The target was a phage tail protein from Nostocaceae.

Target sequence: MAIYYRQQLYQNGVLISTTYLNSDGNPQPTGFTPLSTDIISSTPPPFLPDWANFNRAMISDTGYNRIANATLNQRAVSRLETIVTPAGYTDGIDNKDYPLVKACWDLIVTGLPLLNKVNAAEIAAWNAIASAAFMQFKFDSDGKMVLI

Starting minibinder: SNRRMLFQQLFMRASSPEGFRIVAEFLEHLTREQVREILDYFVPGADSSAYSEAQREFLRELKRKYLQ

Predicted complex (target, then binder):
Amino acid sequence: MAIYYRQQLYQNGVLISTTYLNSDGNPQPTGFTPLSTDIISSTPPPFLPDWANFNRAMISDTGYNRIANATLNQRAVSRLETIVTPAGYTDGIDNKDYPLVKACWDLIVTGLPLLNKVNAAEIAAWNAIASAAFMQFKFDSDGKMVLI
Amino acid sequence: SNRRMLFQQLFMRASSPEGFRIVAEFLEHLTREQVREILDYFVPGADSSAYSEAQREFLRELKRKYLQ
Repeated sequence: MAIYYRQQLYQNGVLISTTYLNSDGNPQPTGFTPLSTDIISSTPPPFLPDWANFNRAMISDTGYNRIANATLNQRAVSRLETIVTPAGYTDGIDNKDYPLVKACWDLIVTGLPLLNKVNAAEIAAWNAIASAAFMQFKFDSDGKMVLI
Repeated sequence: SNRRMLFQQLFMRASSPEGFRIVAEFLEHLTREQVREILDYFVPGADSSAYSEAQREFLRELKRKYLQ
């Protein structure tokens, strides 16, 4: 007896895909059929990244505003804020340039003077914001962006 | 890890006791070390306004259950 998490995607009321995740979160192969004795927990498909929510939360975040003001890499702050501003999707596909977003973010962090380095509370807050907005990145223990 | 990603998907959609029960059951099928790896990511932000109050309380409950 195993447990699977079933994600079903519908388009116009028609089921167009079914994915099973095992208890480790790993997707099962296409065509996988659970045994009748297996436990199935249905869950919706993952949300698309919500850049509007992420951006709104970050511009109000005390930690972000602190590093945006403290970093020597002020040009990176301006560039980051420009490139993340409108949430744009083309045909449901996220159109953000994630490597460029990461590059700008990391420059802000590496540009911090020694006495102004990021702290664990700031990183925890940024990770909560990213998680709640379903971002495809996280922040490591140095505050650097890690793409998922 | 894929376990952390699945936890995130279940947790961020939880708004009812049934939703939180599903998250709790997912964790009960993991080893304590696997649960700690997930919670080390989420519990530091347990007071964040990015989560609902129910989600924050659930994270505090998980901290008490698994990290003490």

All the structures and binding effects here were computed rather than measured, so experiments could tell a different story.

## Round 1: R4F

With R4F swapped in, the binder ended up much stronger in the predictions than the starting design. Arg4, in the binder's first helix, had held its positive charge close to the target's Lys138, which is also positive. Phe4 instead rested against Lys138 and the target's Ile148. The swap probably both removed a repulsion and supplied a nonpolar face to cover the isoleucine and the lysine's hydrocarbon stem. R4F was carried forward.

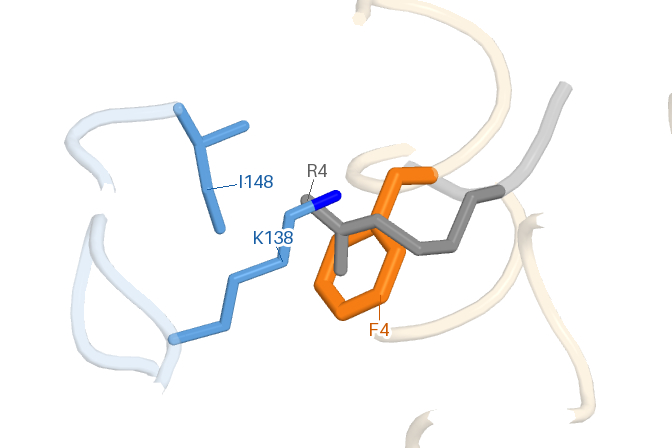
R4F beside the target's Lys138 and Ile148, with the old side chain in gray, the new one in orange and target residues in blue. Only one of the repeated predictions is pictured each time, with dashes for its possible hydrogen bonds; the text follows the consensus of the predictions, so the two can differ.

## Round 2: Y41F

The predicted outcome of Y41F was a far less stable complex. This swap in the binder's third helix removed only a hydroxyl group, and either ring touched the target's Lys138. Elsewhere, the binder's Gln9 traded a hydrogen bond to the backbone of the target's Phe47 for one to its Gln7, and the binder's Gln9 and Arg13 both lost touch with the target's Phe134. The contacts did not explain why the hydroxyl mattered so much. Tyr41 stayed.

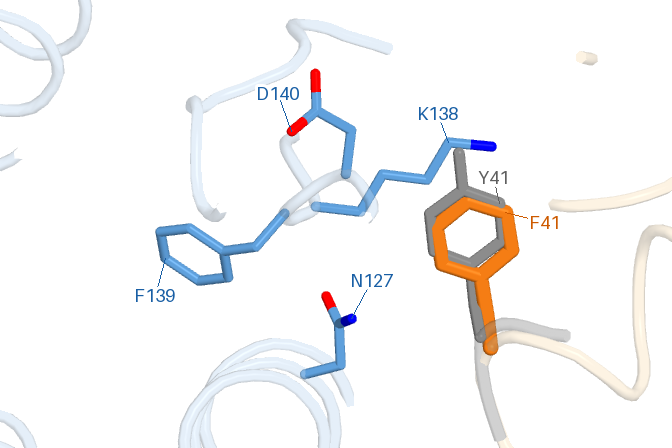
Y41F with the target's Asn127, Lys138, Phe139 and Asp140.

## Round 3: F26V

Relative to the best design so far, F26V made for a much poorer predicted binder. Phe26, in the binder's second helix, lay against the target's Tyr5, and Val26 still reached it, though the binder's Arg13 came away from the target's Phe134. Valine is short and branches close to the backbone, so it may have covered the tyrosine less well or suited the helix poorly. The swap was dropped.

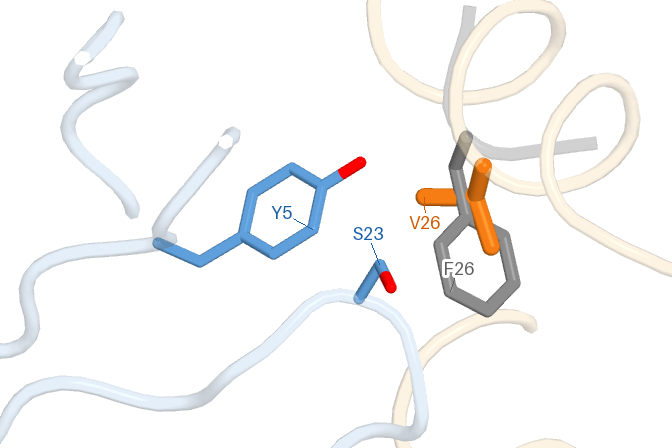
F26V near the target's Tyr5 and Ser23.

## Round 4: Q8T

Swapping in Q8T left the modelled binding much weaker. From the binder's first helix, Gln8 had touched the target's Ser131 and hydrogen-bonded to the backbone of its Met135. Thr8 kept only the contact with Ser131. Threonine is polar too, but was probably too short to span the gap to that backbone. Gln8 remained.

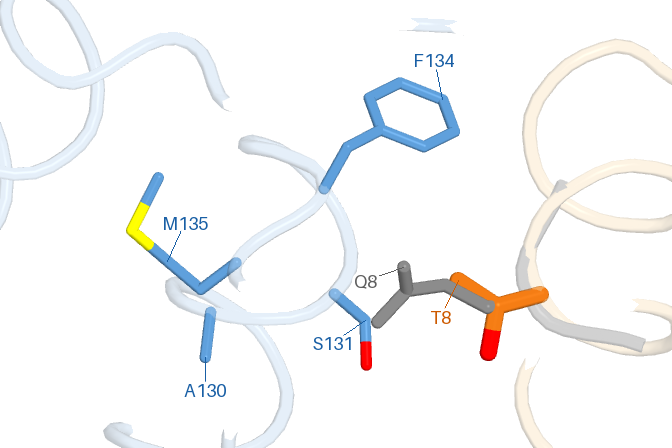
Q8T among the target's Ala130, Ser131, Phe134 and Met135.

## Round 5: F26L

The computed effect of F26L was to stabilize the complex. The binder's Leu26 held on to the target's Tyr5 and also reached its Ser23, as the binder's Leu6 and Leu30 now did. The binder's Gln8 added a hydrogen bond to the target's Ser131.

Since valine had fared badly here, simply shrinking the side chain was unlikely to be the reason. Leucine is longer than valine, more at home in a helix and less bulky than phenylalanine, which may have let the surfaces settle together. F26L joined R4F in the best design so far.

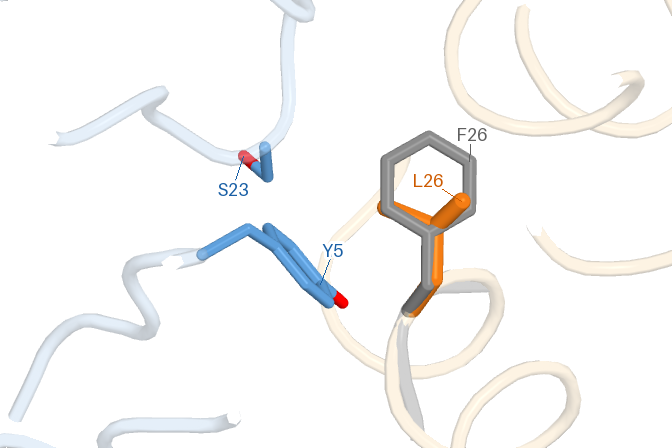
F26L beside the target's Tyr5 and Ser23.

## Round 6: L10R

Compared with the best design so far, L10R was predicted to give a far poorer binder. Leu10, in the binder's first helix, had leaned on the target's Tyr5. Arg10 hydrogen-bonded to the target's Gln7 instead, and the whole binder shifted. Its Asn2 lost hold of the target's Gly25 and Asn26, and its Arg3 lost a backbone hydrogen bond with the target's Asp24. A long, charged side chain apparently could not fit this nonpolar spot without moving everything else. Leu10 was kept.

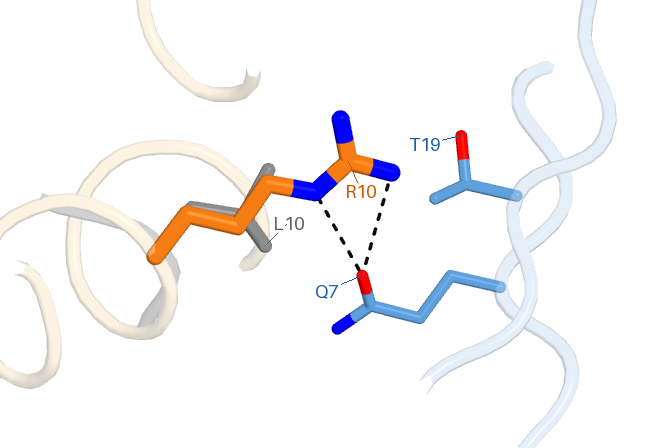
L10R with the target's Gln7 and Thr19, the old binder laid onto the new pose.

## Round 7: Q9M

With Q9M in place, the binder came out much weaker in the predictions. Gln9, in its first helix, had nestled against the target's Pro46 and Phe134 while hydrogen-bonding to the backbone of Phe47. Met9 touched only Pro46. Methionine has a similar reach but no amide, which suggests that the hydrogen bond mattered even in these greasy surroundings. The swap was set aside.

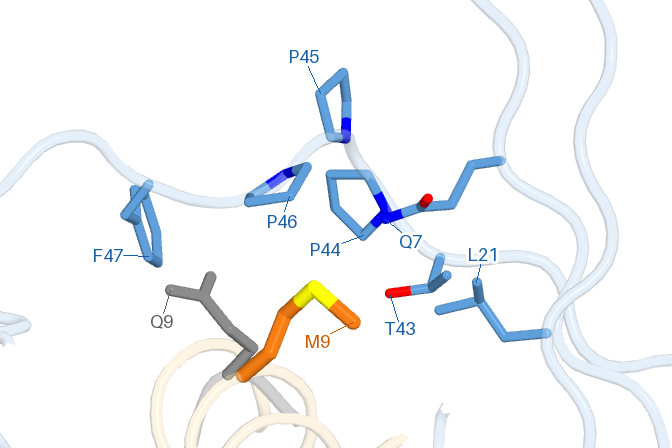
Q9M next to the target's Gln7, Leu21 and the stretch from Thr43 to Phe47.

## Round 8: R3T

R3T sharply destabilized the modelled complex. Near the start of the binder's first helix, Arg3 had lain against the target's Asp24, forming a salt bridge and a backbone-to-backbone hydrogen bond. Thr3 made no lasting contact with the target, so an anchor was probably lost. Arginine faced an opposite charge here, whereas the one replaced in round 1 had faced a like charge. Arg3 stayed.

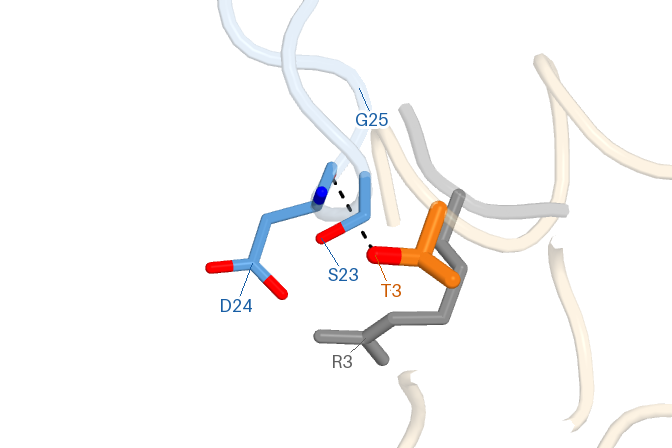
R3T by the target's Ser23, Asp24 and Gly25.

## Round 9: Q34H

Relative to the best design so far, Q34H gave a roughly equivalent predicted binder. Gln34, in the binder's third helix, had only grazed the target's Asp24, and His34 found no consistent partner. There seemed to be little to lose or gain, and Gln34 was retained.

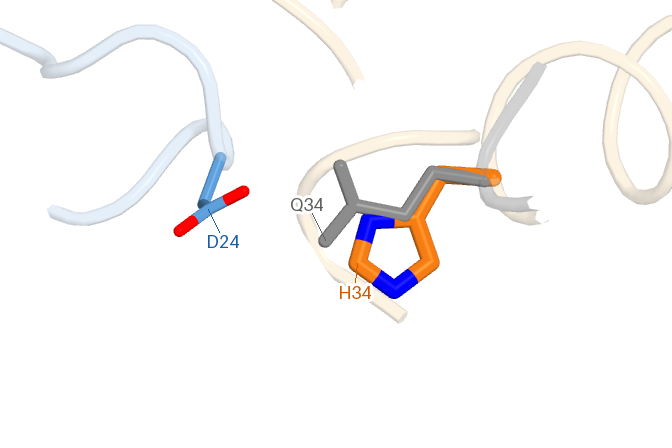
Q34H near the target's Asp24.

## Round 10: T31S

After T31S was swapped in, the design was expected to bind much like the best design so far. Neither threonine nor serine kept up any contact with the target from this binder loop, so removing a methyl group presumably left the interface undisturbed. The swap was not carried forward.

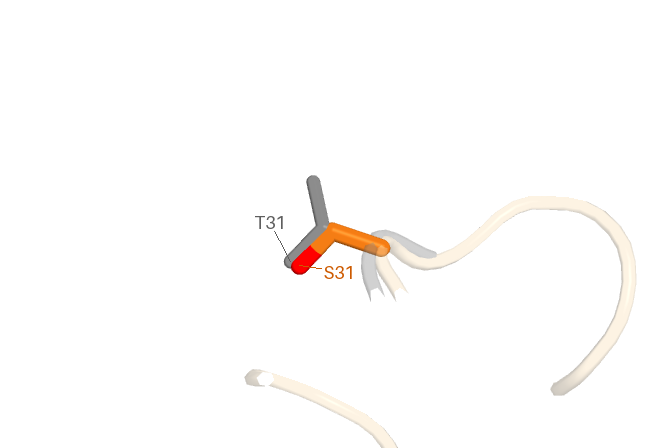
T31S, with no target residue close enough to be drawn.

## Round 11: L6F

L6F left the complex's predicted stability about unchanged. Leu6, in the binder's first helix, had touched the target's Tyr5, Ser23 and Gly25. Phe6 kept Tyr5 and Gly25 but exchanged Ser23 for the target's Leu21, while the binder's Leu10 moved from the target's Tyr5 to its Thr43. The site seemed to accept a larger nonpolar group, with gains and losses cancelling. Leu6 remained.

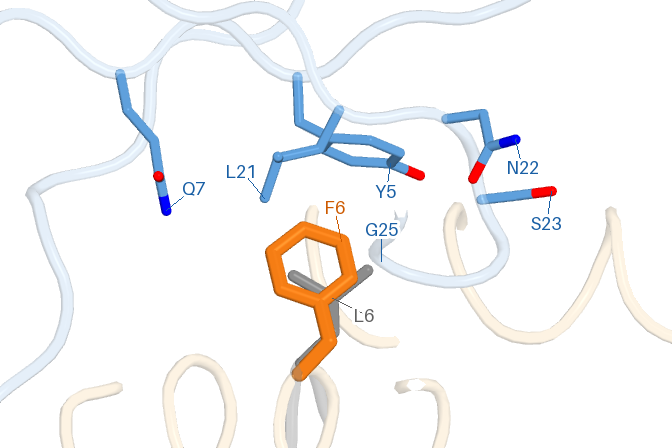
L6F among the target's Tyr5, Leu21, Ser23 and Gly25.

## Round 12: M5L+D40E+A46I

Against the best design so far, M5L+D40E+A46I made a better predicted binder. Leu5, in the binder's first helix, met the target's Gln136 and Ile148 just as Met5 had. Binder positions 40, in the third helix, and 46, in a loop, had no persistent target contact before or after. Elsewhere, the binder's Leu10 gained the target's Thr43, and the binder's Ala50 lost the target's Ile129.

Only M5L lay at the interface, but no swap was tried alone, so none could take the credit. All three were carried forward.

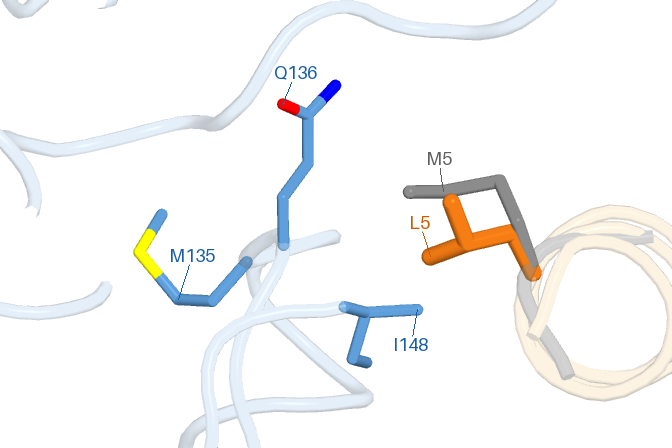
M5L beside the target's Met135, Gln136 and Ile148.

## Round 13: Q9M again

Swapped into the updated design, Q9M again produced much weaker computed binding. The binder's Gln9 had been touching the target's Pro46, Phe47 and Phe134, with its hydrogen bond to the Phe47 backbone intact. Met9 once more kept only Pro46. Seeing the same loss in a second setting strengthened the case for the amide, and Gln9 stayed.

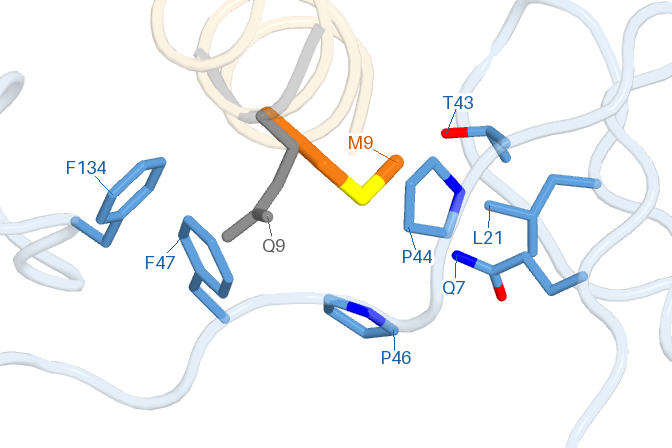
Q9M with target residues including Pro44, Pro46, Phe47 and Phe134.

## Round 14: F4Q+R13E+Y51K

The predicted outcome of F4Q+R13E+Y51K was a severely destabilized complex. Beforehand, the binder's Phe4 had covered the target's Lys138 and Ile148, and Tyr51, in a binder loop, had touched the target's Ala128. Arg13, in the binder's first helix, had stretched along the target's Pro44, Phe47 and Phe134 and hydrogen-bonded to the backbone of Pro45.

The variant could not be placed reliably on the target, so its contacts were unknown. Replacing aromatic rings with polar groups or reversing a charge could each have hurt, and the blame could not be divided. None of the swaps was kept.

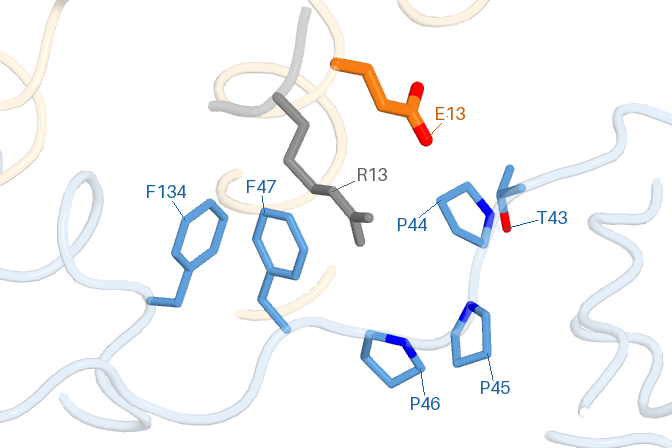
R13E near the target's Thr43 to Phe47 and Phe134, the variant laid onto the earlier design's pose.

## Round 15: A50L

Next to the best design so far, A50L made an essentially equivalent binder in the predictions. Ala50, in a binder loop, had touched only Ala128 on a target helix. Leu50 also reached Ile129 and Ala132 on that helix. The extra nonpolar contact brought no clear benefit, for reasons the contacts did not reveal. Ala50 was retained.

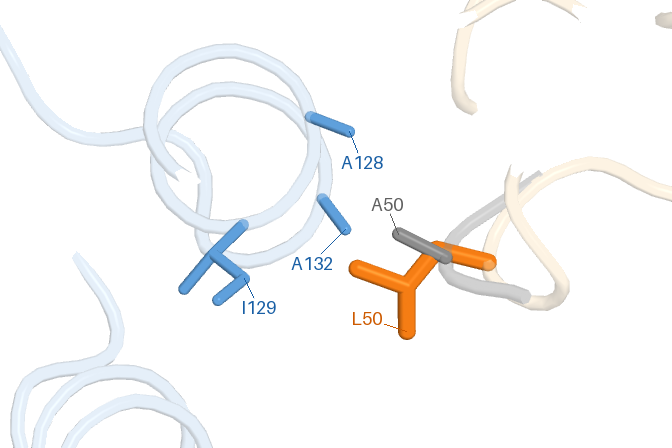
A50L beside the target's Ala128, Ile129 and Ala132.

## Round 16: R13L

With R13L swapped in, predicted binding ended up far weaker. The binder's Arg13 had combined contact with the target's Pro44, Phe47 and Phe134 with a hydrogen bond to the Pro45 backbone. With Leu13, no trustworthy binding arrangement emerged. Leucine, like the glutamate in round 14, is shorter than arginine and cannot donate a side-chain hydrogen bond, so this site probably called for both reach and a donor. Arg13 stayed.

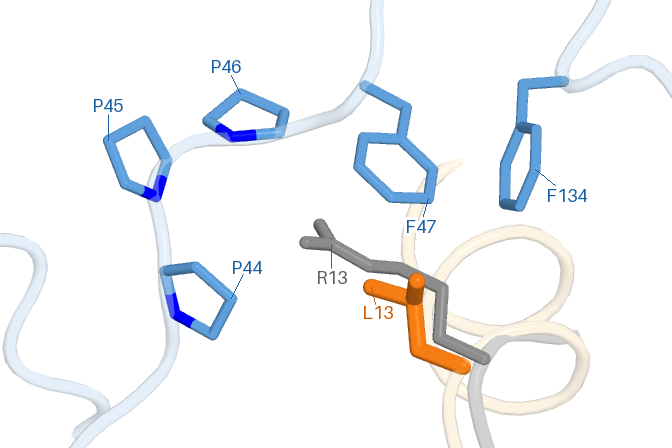
R13L near the target's Pro44 to Phe47 and Phe134, the variant laid onto the earlier design's pose.

## The final design

The best design overall came from round 12. It carried R4F+M5L+F26L+D40E+A46I, had a confidently modelled interface and was predicted to bind far better than the starting design.

Final sequence: SNRFLLFQQLFMRASSPEGFRIVAELLEHLTREQVREILEYFVPGIDSSAYSEAQREFLRELKRKYLQ

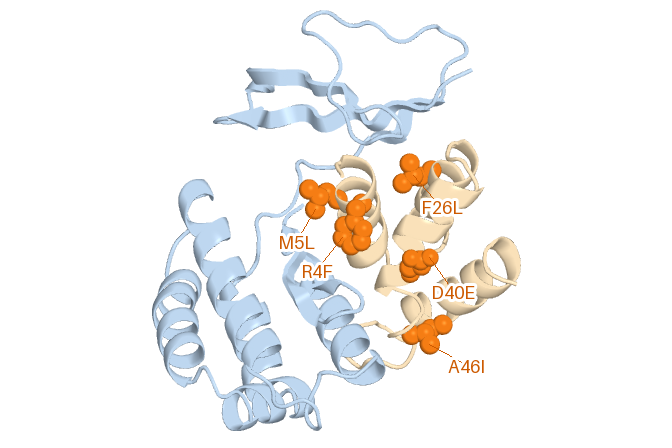
The whole final complex, with the target in pale blue, the binder in pale orange and the side chains that differ from the start as orange spheres.

## What this target wants

The predictions favored an interface carried mainly by the binder's first helix, with long polar side chains reaching the target's loops. The binder's Arg3 paired with the target's Asp24, while the binder's Gln8, Gln9 and Arg13 hydrogen-bonded to the target backbone at Met135, Phe47 and Pro45, respectively.

Around these, they favored well-fitted nonpolar groups: phenylalanine at binder position 4 against the target's Lys138 and Ile148, and leucines at binder positions 10 and 26 against the target's Tyr5. Leucine and phenylalanine served equally at binder position 6, and the binder's Leu5 was favored as part of a set with Glu40 and Ile46. The swaps tried at binder positions 31, 34 and 50 made little difference.

In the binder, the predictions argued against arginine at positions 4 and 10, valine at 26 and removing the hydroxyl of Tyr41. They also argued against giving up the polar contacts at positions 3, 8, 9 and 13 for shorter or purely nonpolar side chains, even where the target's surface looked greasy.